Side-chain replacements in a minibinder against KdpE

The target is the DNA-binding transcriptional activator KdpE from Rhodobacterales. The site is a largely helical surface where acidic side chains lie among small polar and hydrophobic ones.

Target sequence: MQALLLEDDESTRTLYGECITGAGHKVIECDTLESAYAALRTHRIDVLVLDLVIGDTNCLSLAQFAGYAAPDAEIILVTGSGRFAQGEVLSEYPGINWMLRKPIAIGDLEALIEHADRRSSKLN

Starting minibinder, 78 residues: SAARLGRLFLRLLRIISAKDPAMAEAVRRSGIDPDGRVNLAEMSAFLDDPENARAFKRFPTAYDGLTPYVRREIRLAQ

Structure prediction before any mutation:
């Protein structure tokens, strides 16, 4: 499986990237929305791990674009505290499959990556 | 594996120390060489030190993501 990881904090990006590669998958690490859009246009992406807040903006338009660029990919949104309840985000952005709220237990991310891998295998 | 966890721990220390003077001080105080090796006992001792934990918690996603791995590996080791 090849993952797209969008996270602008280097330590956090390293942690999540290690979770993905430690599970035996490839990862394209992005620290900007621009690089994430480029990766979606140029690579086959099976799962997206997206930090909701990137700098002073958010990744929700990117998640919608992923519905066109990688329609079979699972989208895992990682969010900090805020006003977006999981139900509100998932109802407005139905292409997002999962949300994890920070501080996340890395085991929960591992479980979602393994779930995405099993779904990807069944689709192929 | 404990070896893979040790490499991740050191990578995080290097990244955070480059950005945060309090973490750089914590690493120096600990005697951990970020370019060397680290074992489970050293990782546990680092995280159990209140000053080190305070410095690390300035990067809460990395701290909260890493510490359960270290604690799980301690539980698995007899």
């Amino acid at each position: 499986m090849q993952a797209l990881l969008l996270e602008d904090d280097e330590s956090t990006r390293t942690l999540y990237g290690e979770c993905i590669t430690g599970a035996g998958h490839k990862v394209i690490e992005c620290d900007t929305l621009e690089s994430a859009y480029a990766a979606l246009r140029t690579h086959r992406i099976d799962v997206l791990v997206l930090d909701l807040v990137i700098g002073d903006t958010n990744c929700l338009s990117l998640a919608q674009f992923a519905g066109y660029a990688a329609p079979d990919a699972e989208i895992i949104l990682v969010t900090g505290s805020g006003r977006f309840a999981q139900g509100e985000v998932l109802s407005e952005y139905p292409g997002i499959n999962w949300m994890l709220r920070k501080p996340i237990a890395i085991g929960d991310l591992e479980a979602l990556i393994e779930h995405a891998d099993r779904r990807s295998s069944k689709l192929n | 594996s404990a070896a893979r966890l040790g490499r991740l721990f050191l990578r995080l220390l290097r990244i955070i120390s480059a950005k945060d003077p309090a973490m750089a001080e914590a690493v120096r105080r600990s005697g951990i060489d970020p370019d060397g090796r680290v074992n489970l006992a050293e990782m546990s001792a680092f995280l159990d030190d209140p000053e080190n934990a305070r410095a690390f918690k300035r990067f809460p996603t990395a701290y909260d993501g890493l510490t359960p791995y270290v604690r799980r590996e301690i539980r698995l080791a007899q």

All structures and binding effects described here come from computation, and none has been measured in a laboratory. Each trial is compared with the parent sequence, meaning the best design up to that point. Replacements are always in the binder, which initially meets the target through its helices 1 and 5.

1. Problem: What does R11T/L66F do to the starting design? Solution: The variant is predicted to bind far worse. In the parent sequence, Arg11 on helix 1 rests against target Thr14, while Leu66 on helix 5 only grazes target Leu15. Threonine has much less reach than arginine, and phenylalanine needs more room than leucine. Either could matter, but the variant cannot be placed reliably on the target, so its contacts are unknown.

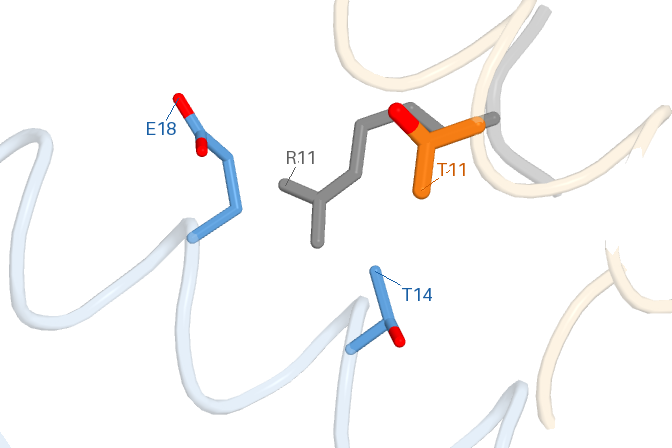
R11T beside target Thr14 and Glu18, with the old side chain gray, the new one orange and target residues blue, as in all the close-ups. These views use one predicted model apiece and draw its polar contacts as dashes; a bond that most other predictions lack is treated as absent in the text.

2. Problem: How does K19E/T61H/Y69H fare? Solution: It is predicted to be strongly deleterious. Binder Lys19 forms a salt bridge with target Glu10, so a glutamate here probably turns attraction into repulsion. On helix 5, the histidines replace Thr61, which lies against target Thr12 and Tyr16, and Tyr69, which touches target Ile106 and hydrogen-bonds to Glu110. No dependable complex emerges to show what they do instead.

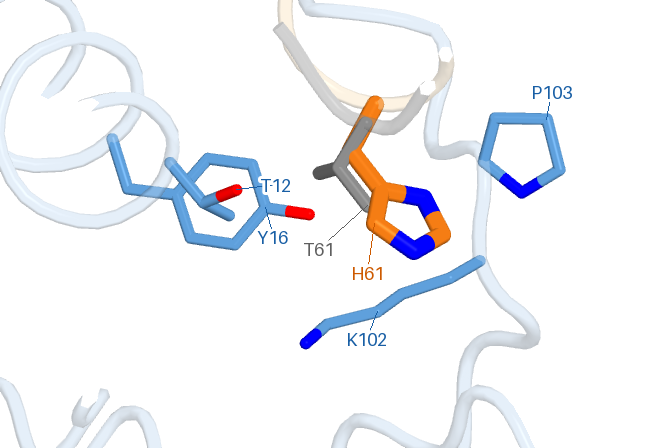
T61H with target Thr12, Tyr16, Lys102 and Pro103.

3. Problem: What follows from K19L/Y69R? Solution: This design is predicted to bind much more weakly. Leucine cannot keep the salt bridge from binder Lys19 to target Glu10, and arginine removes the aromatic ring beside target Ile106. Arginine could in principle pair with target Glu110, but the binding geometry is uncertain, and neither replacement can be blamed alone.

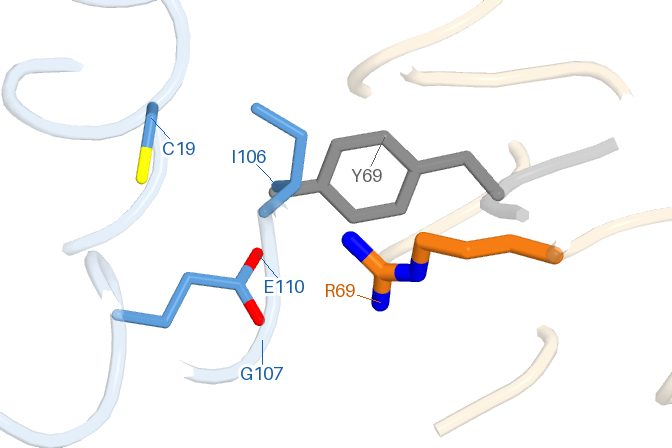
Y69R near target Cys19, Ile106 and Glu110.

4. Problem: What is the effect of I15R/F59W/Y69Q? Solution: The variant is predicted to bind far better, and it becomes the parent sequence. On helix 1, Ile15 lay against target Glu10, Ser11 and Thr14; Arg15 keeps Thr14 and forms salt bridges with target Glu18 and Glu29, despite the like charge of target Arg13 nearby. In a binder loop, Phe59 only brushed target Ser11, whereas the larger Trp59 covers Glu10, Ser11 and Thr14 and makes a backbone hydrogen bond to Ser11. Binder Gln69 still touches target Ile106 but lacks tyrosine's hydrogen bond to Glu110. The whole binder also shifts: its Arg4 leaves target Glu18 and Thr21, its Arg11 takes up both, and its Leu8 reaches target Cys19. Charge pairing and broader packing plausibly share the credit.

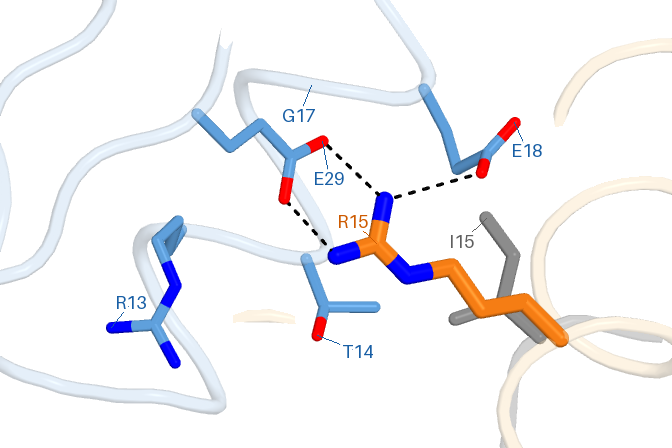
I15R with target Arg13, Thr14, Glu18 and Glu29, the earlier binder superimposed on the variant's pose.

5. Problem: How does the new parent sequence respond to L5D/L8P/P60E? Solution: The combination is predicted to be highly deleterious, and it yields no trustworthy complex. Binder Leu8 packs against target Glu18 and Cys19; proline would give up much of that surface and, lacking an amide hydrogen, may distort helix 1. Binder Leu5 has no stable target contact and Pro60 scarcely meets target Ser11, but making both acidic adds negative charge to a binder facing an acidic site.

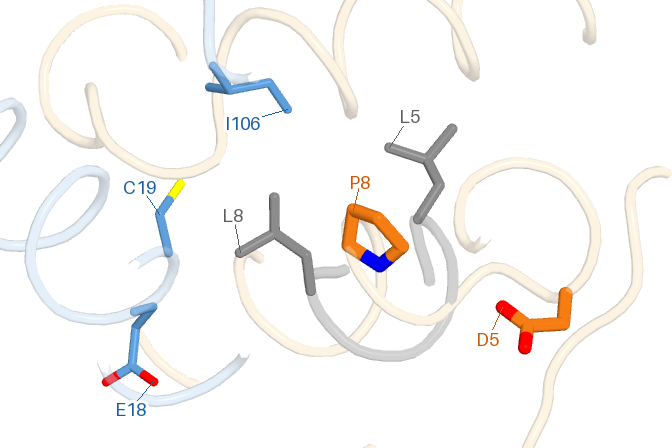
L8P and L5D overlaid on the parent pose, with target Glu18, Cys19 and Ile106.

6. Problem: What happens with L5K/R11V/L12F, all in helix 1? Solution: Binding is predicted to be far weaker. Binder Arg11 now forms a salt bridge with target Glu18, hydrogen-bonds to Thr21 and touches Gly22, and valine can supply neither polar interaction. Binder Leu12 fits against target Thr14, Leu15 and Glu18, where a rigid ring may be awkward. Without a reliable placement, these remain inferences, and the part played by binder Lys5 is unknown.

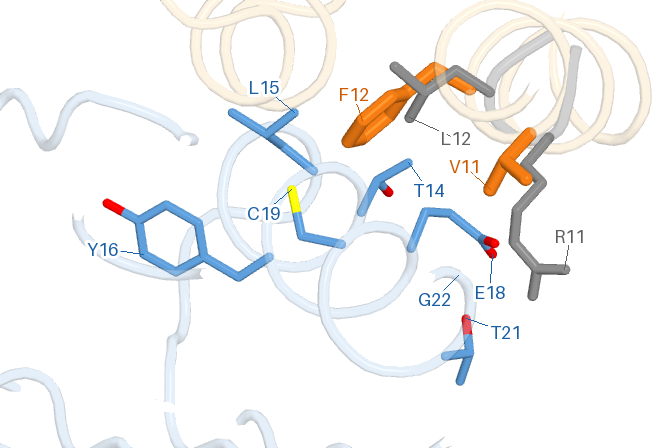
R11V and L12F overlaid on the parent pose, with target Thr14, Leu15, Glu18 and Thr21.

7. Problem: Does I16F/W59N/A62R help or hurt? Solution: The variant is predicted to bind far worse, with no well-defined position on the target. Asparagine is probably too small to cover target Glu10, Ser11 and Thr14 as binder Trp59 does. The other replacements add bulk at binder Ile16, which touches target Thr14, and at Ala62, which sits close enough for a backbone hydrogen bond to target Ser11.

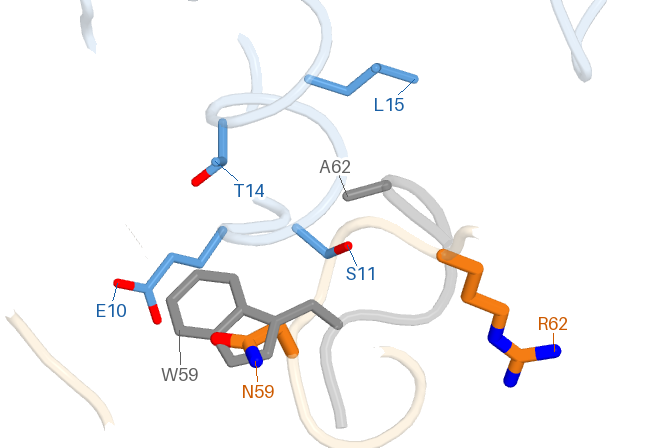
W59N and A62R overlaid on the parent pose, with target Glu10, Ser11, Thr14 and Leu15.

8. Problem: What should be expected of R4Y/W59L/A62M? Solution: It is predicted to bind much more weakly. Since the shift, binder Arg4 has paired with target Glu110, a salt bridge that tyrosine cannot make. Leucine keeps binder position 59 hydrophobic but lacks the broad indole ring, and methionine lengthens position 62. The modelled complex is too uncertain to separate these effects.

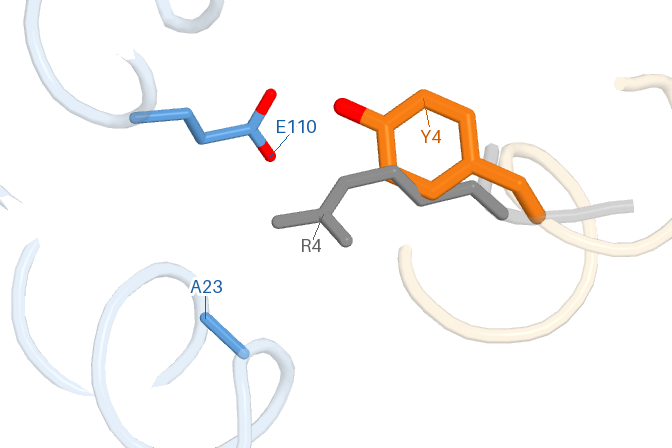
R4Y overlaid on the parent pose, with target Ala23 and Glu110.

9. Problem: How does R11Q/W59S/P60T compare with the parent sequence? Solution: These replacements are predicted to be strongly deleterious. Glutamine can hydrogen-bond but lacks the charge that binder Arg11 offers target Glu18, and serine removes nearly all the packing surface of binder Trp59. Those losses seem likelier causes than the change at the peripheral Pro60, though no credible bound arrangement is available to check.

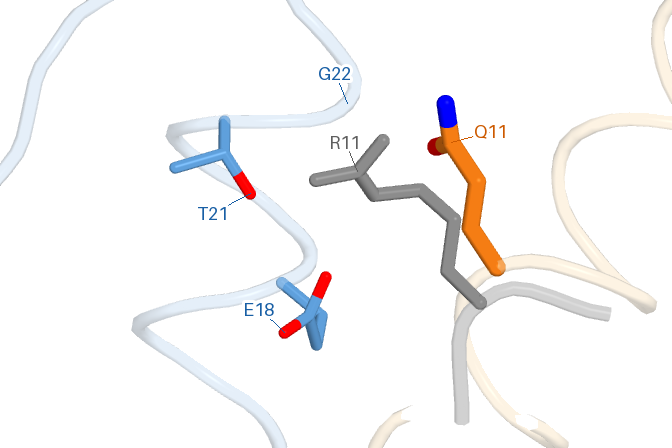
R11Q overlaid on the parent pose, with target Glu18, Thr21 and Gly22.

10. Problem: What does P60Q/T61H do in helix 5? Solution: The pair is predicted to bind far worse. Binder Gln60, like proline, hardly touches target Ser11. Binder His61 keeps the backbone hydrogen bond to Ser11 but trades threonine's hydrogen bond with target Thr12 for one with Asp9. Binder Arg58 and Leu66 even gain contacts with target Glu10 and Leu15, respectively. The contacts do not explain so large a decline; threonine's fit or proline's rigidity may matter.

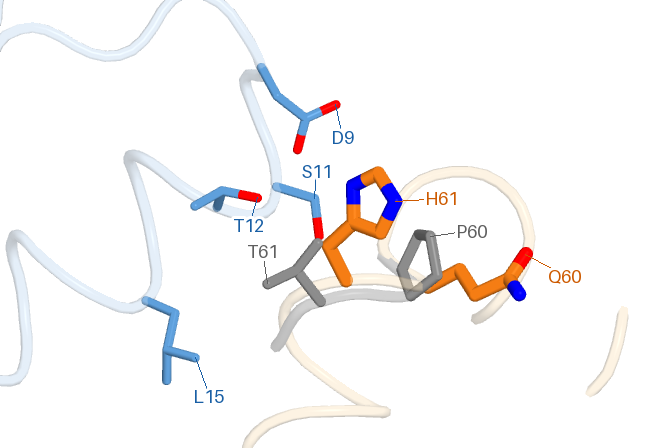
T61H and P60Q with target Asp9, Ser11 and Thr12.

11. Problem: What results from R4K/L12M/A62D? Solution: Much weaker binding is predicted, and the binder's placement becomes unclear. Lysine retains the charge that binder Arg4 presents to target Glu110, and methionine retains the hydrophobic character of binder Leu12. Aspartate at binder position 62 is the sharpest chemical change, putting a carboxylate near target Ser11 on an acidic face, but its effect is not isolated.

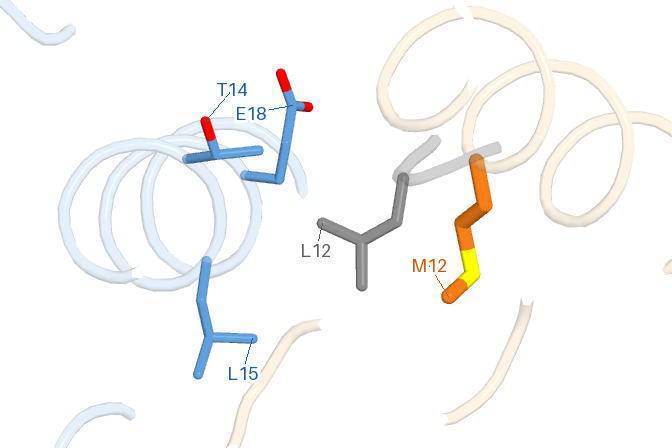
L12M overlaid on the parent pose, with target Thr14, Leu15 and Glu18.

12. Problem: How does R15I/A62F perform? Solution: It is predicted to bind far more weakly. Returning binder position 15 to isoleucine removes the charge that pairs with target Glu18 and Glu29, so the result is consistent with an important role for Arg15. However, binder Phe62 could also crowd the approach to target Serine at position 11, and there is no dependable structure to distinguish the two.

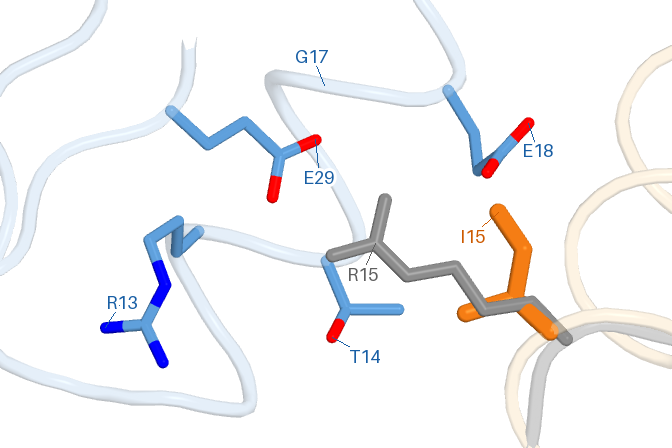
R15I overlaid on the parent pose, with target Arg13, Thr14, Glu18 and Glu29.

13. Problem: What is the outcome of R4H/L8E/K19H? Solution: The set is predicted to be severely deleterious, leaving the bound geometry unresolved. Histidine is mostly uncharged at neutral pH, so it probably weakens the salt bridges from binder Arg4 to target Glu110 and from binder Lys19 to target Glu10. Binder Glu8 would also put an acid where leucine lies against target Glu18.

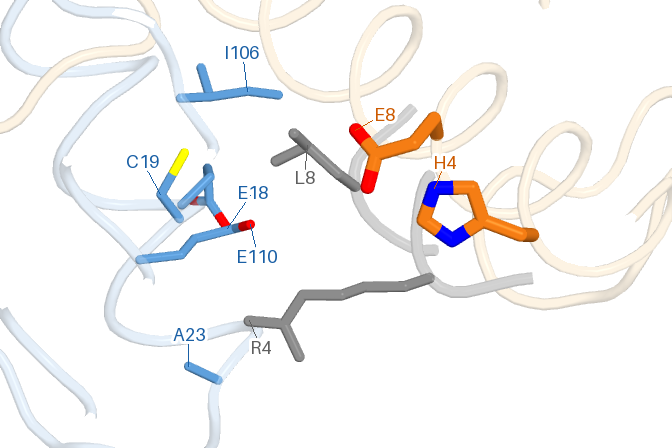
L8E and R4H overlaid on the parent pose, with target Glu18, Cys19, Ile106 and Glu110.

14. Problem: What does A62I/Q69R bring? Solution: This variant is predicted to bind more tightly, and both replacements are carried forward. Binder Ile62 keeps the backbone hydrogen bond to target Ser11 and adds packing against Thr14 and Leu15. Binder Arg69 exchanges contact with target Ile106 for a salt bridge to Glu110. Nearby, binder Arg58 pairs with target Glu10, and binder Thr61 gains hydrogen bonds to target Ser11 and the Thr12 backbone. Binder Trp59 and Thr61 lose some packing, and Arg11 loses its hydrogen bond to target Thr21. Hydrophobic fit and charge pairing probably outweigh these losses. Arg69 also appeared in trial 3, suggesting that the accompanying K19L or the different parent sequence mattered there.

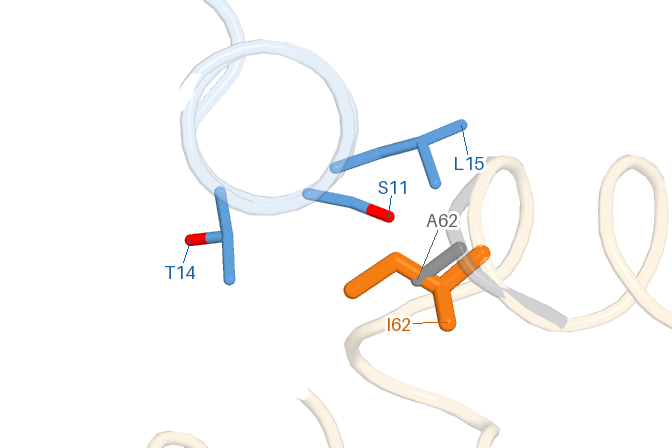
A62I with target Ser11, Thr14 and Leu15.

15. Problem: How does R4A/L12M affect this parent sequence? Solution: The variant is predicted to bind worse. Binder Arg4 by now only skims target Ala23 and Glu110, and Ala4 makes no lasting contact. Binder Met12 meets the same target residues as leucine, namely Thr14, Leu15 and Glu18, while binder Arg11 loses touch with target Gly22. These small differences explain little; reduced positive charge or methionine's flexibility may contribute.

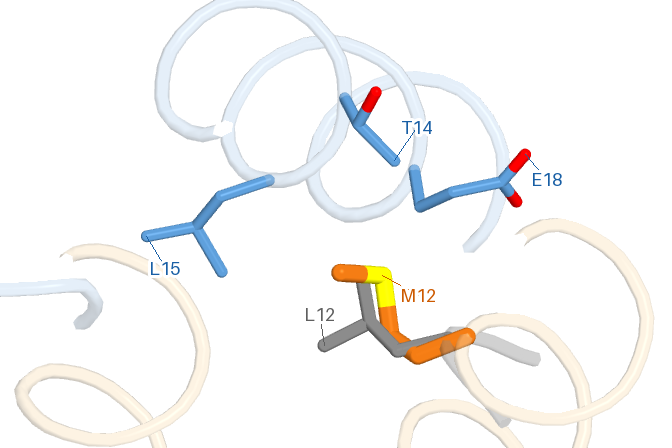
L12M with target Thr14, Leu15 and Glu18.

16. Problem: What comes of L8E/R15K/P60V? Solution: It is predicted to bind far worse. Binder Glu8 loses leucine's packing against target Glu18, Cys19 and Ile106 and sits near the like charge of Glu110. Binder Lys15 pairs with target Glu18 but not Glu29, perhaps because it lacks arginine's reach and broad guanidinium group. Binder Arg11 also slips off target Thr21 and Gly22. Gains such as a backbone hydrogen bond from binder Val60 to target Ser11 apparently do not compensate.

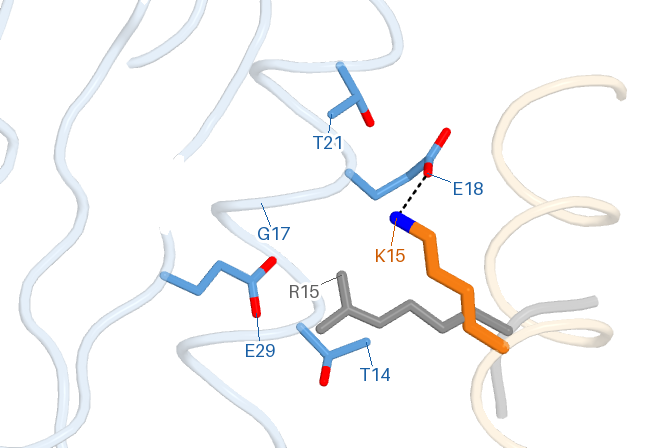
R15K with target Thr14, Glu18 and Glu29.

17. Problem: What is the effect of L8Y/L12V/R69A? Solution: The combination is predicted to be deleterious. Binder Tyr8 preserves leucine's contacts and adds packing on target Leu15 and a hydrogen bond to its backbone. The shorter binder Val12, however, keeps only target Glu18, losing Thr14 and Leu15, and binder Ala69 gives up the salt bridge to target Glu110. Binder Arg11 also packs less on target Glu18. These losses may mask any benefit from tyrosine.

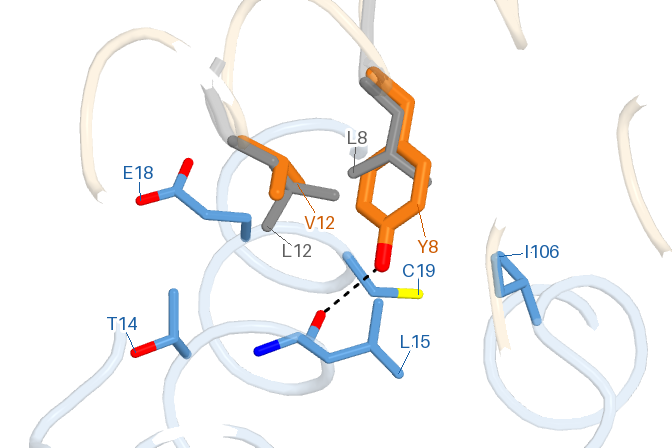
L8Y and L12V with target Thr14, Leu15, Glu18, Cys19 and Ile106.

The best design overall comes from trial 14. It carries I15R/F59W/A62I/Y69R relative to the start and is predicted to bind far better, with a confidently modelled interface.

Final sequence: SAARLGRLFLRLLRRISAKDPAMAEAVRRSGIDPDGRVNLAEMSAFLDDPENARAFKRWPTIYDGLTPRVRREIRLAQ

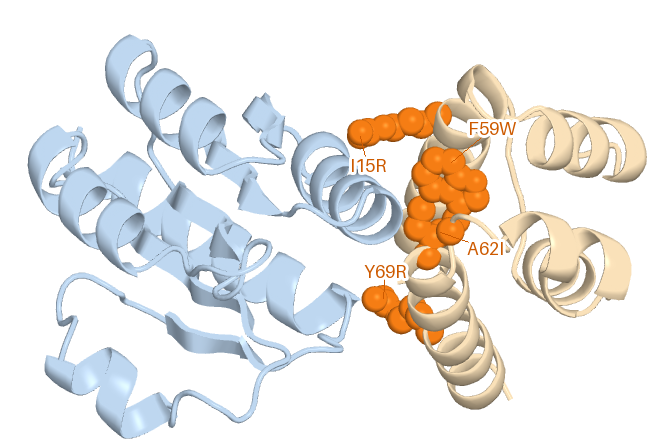
The whole final complex, with the target pale blue, the binder pale orange and side chains that differ from the start as orange spheres.

The predictions favor a binder that meets this target's glutamates with positive charges: Arg11 at Glu18, Arg15 between Glu18 and Glu29, Lys19 and Arg58 at Glu10, and Arg69 at Glu110. Between these, they favor medium-sized aliphatic side chains, with binder Leu8 against target Cys19 and Ile106, and binder Leu12 and Ile62 against target Thr14 and Leu15. Around target Ser11, they favor a broad aromatic ring at binder position 59 and a small hydrogen-bonding threonine at 61.

They disfavor designs that remove those positive charges, put an acid or proline at binder position 8, shrink Trp59, replace Leu12, or put a charged or larger side chain in place of isoleucine at 62. Because every trial combines replacements, each preference for a single position remains an inference.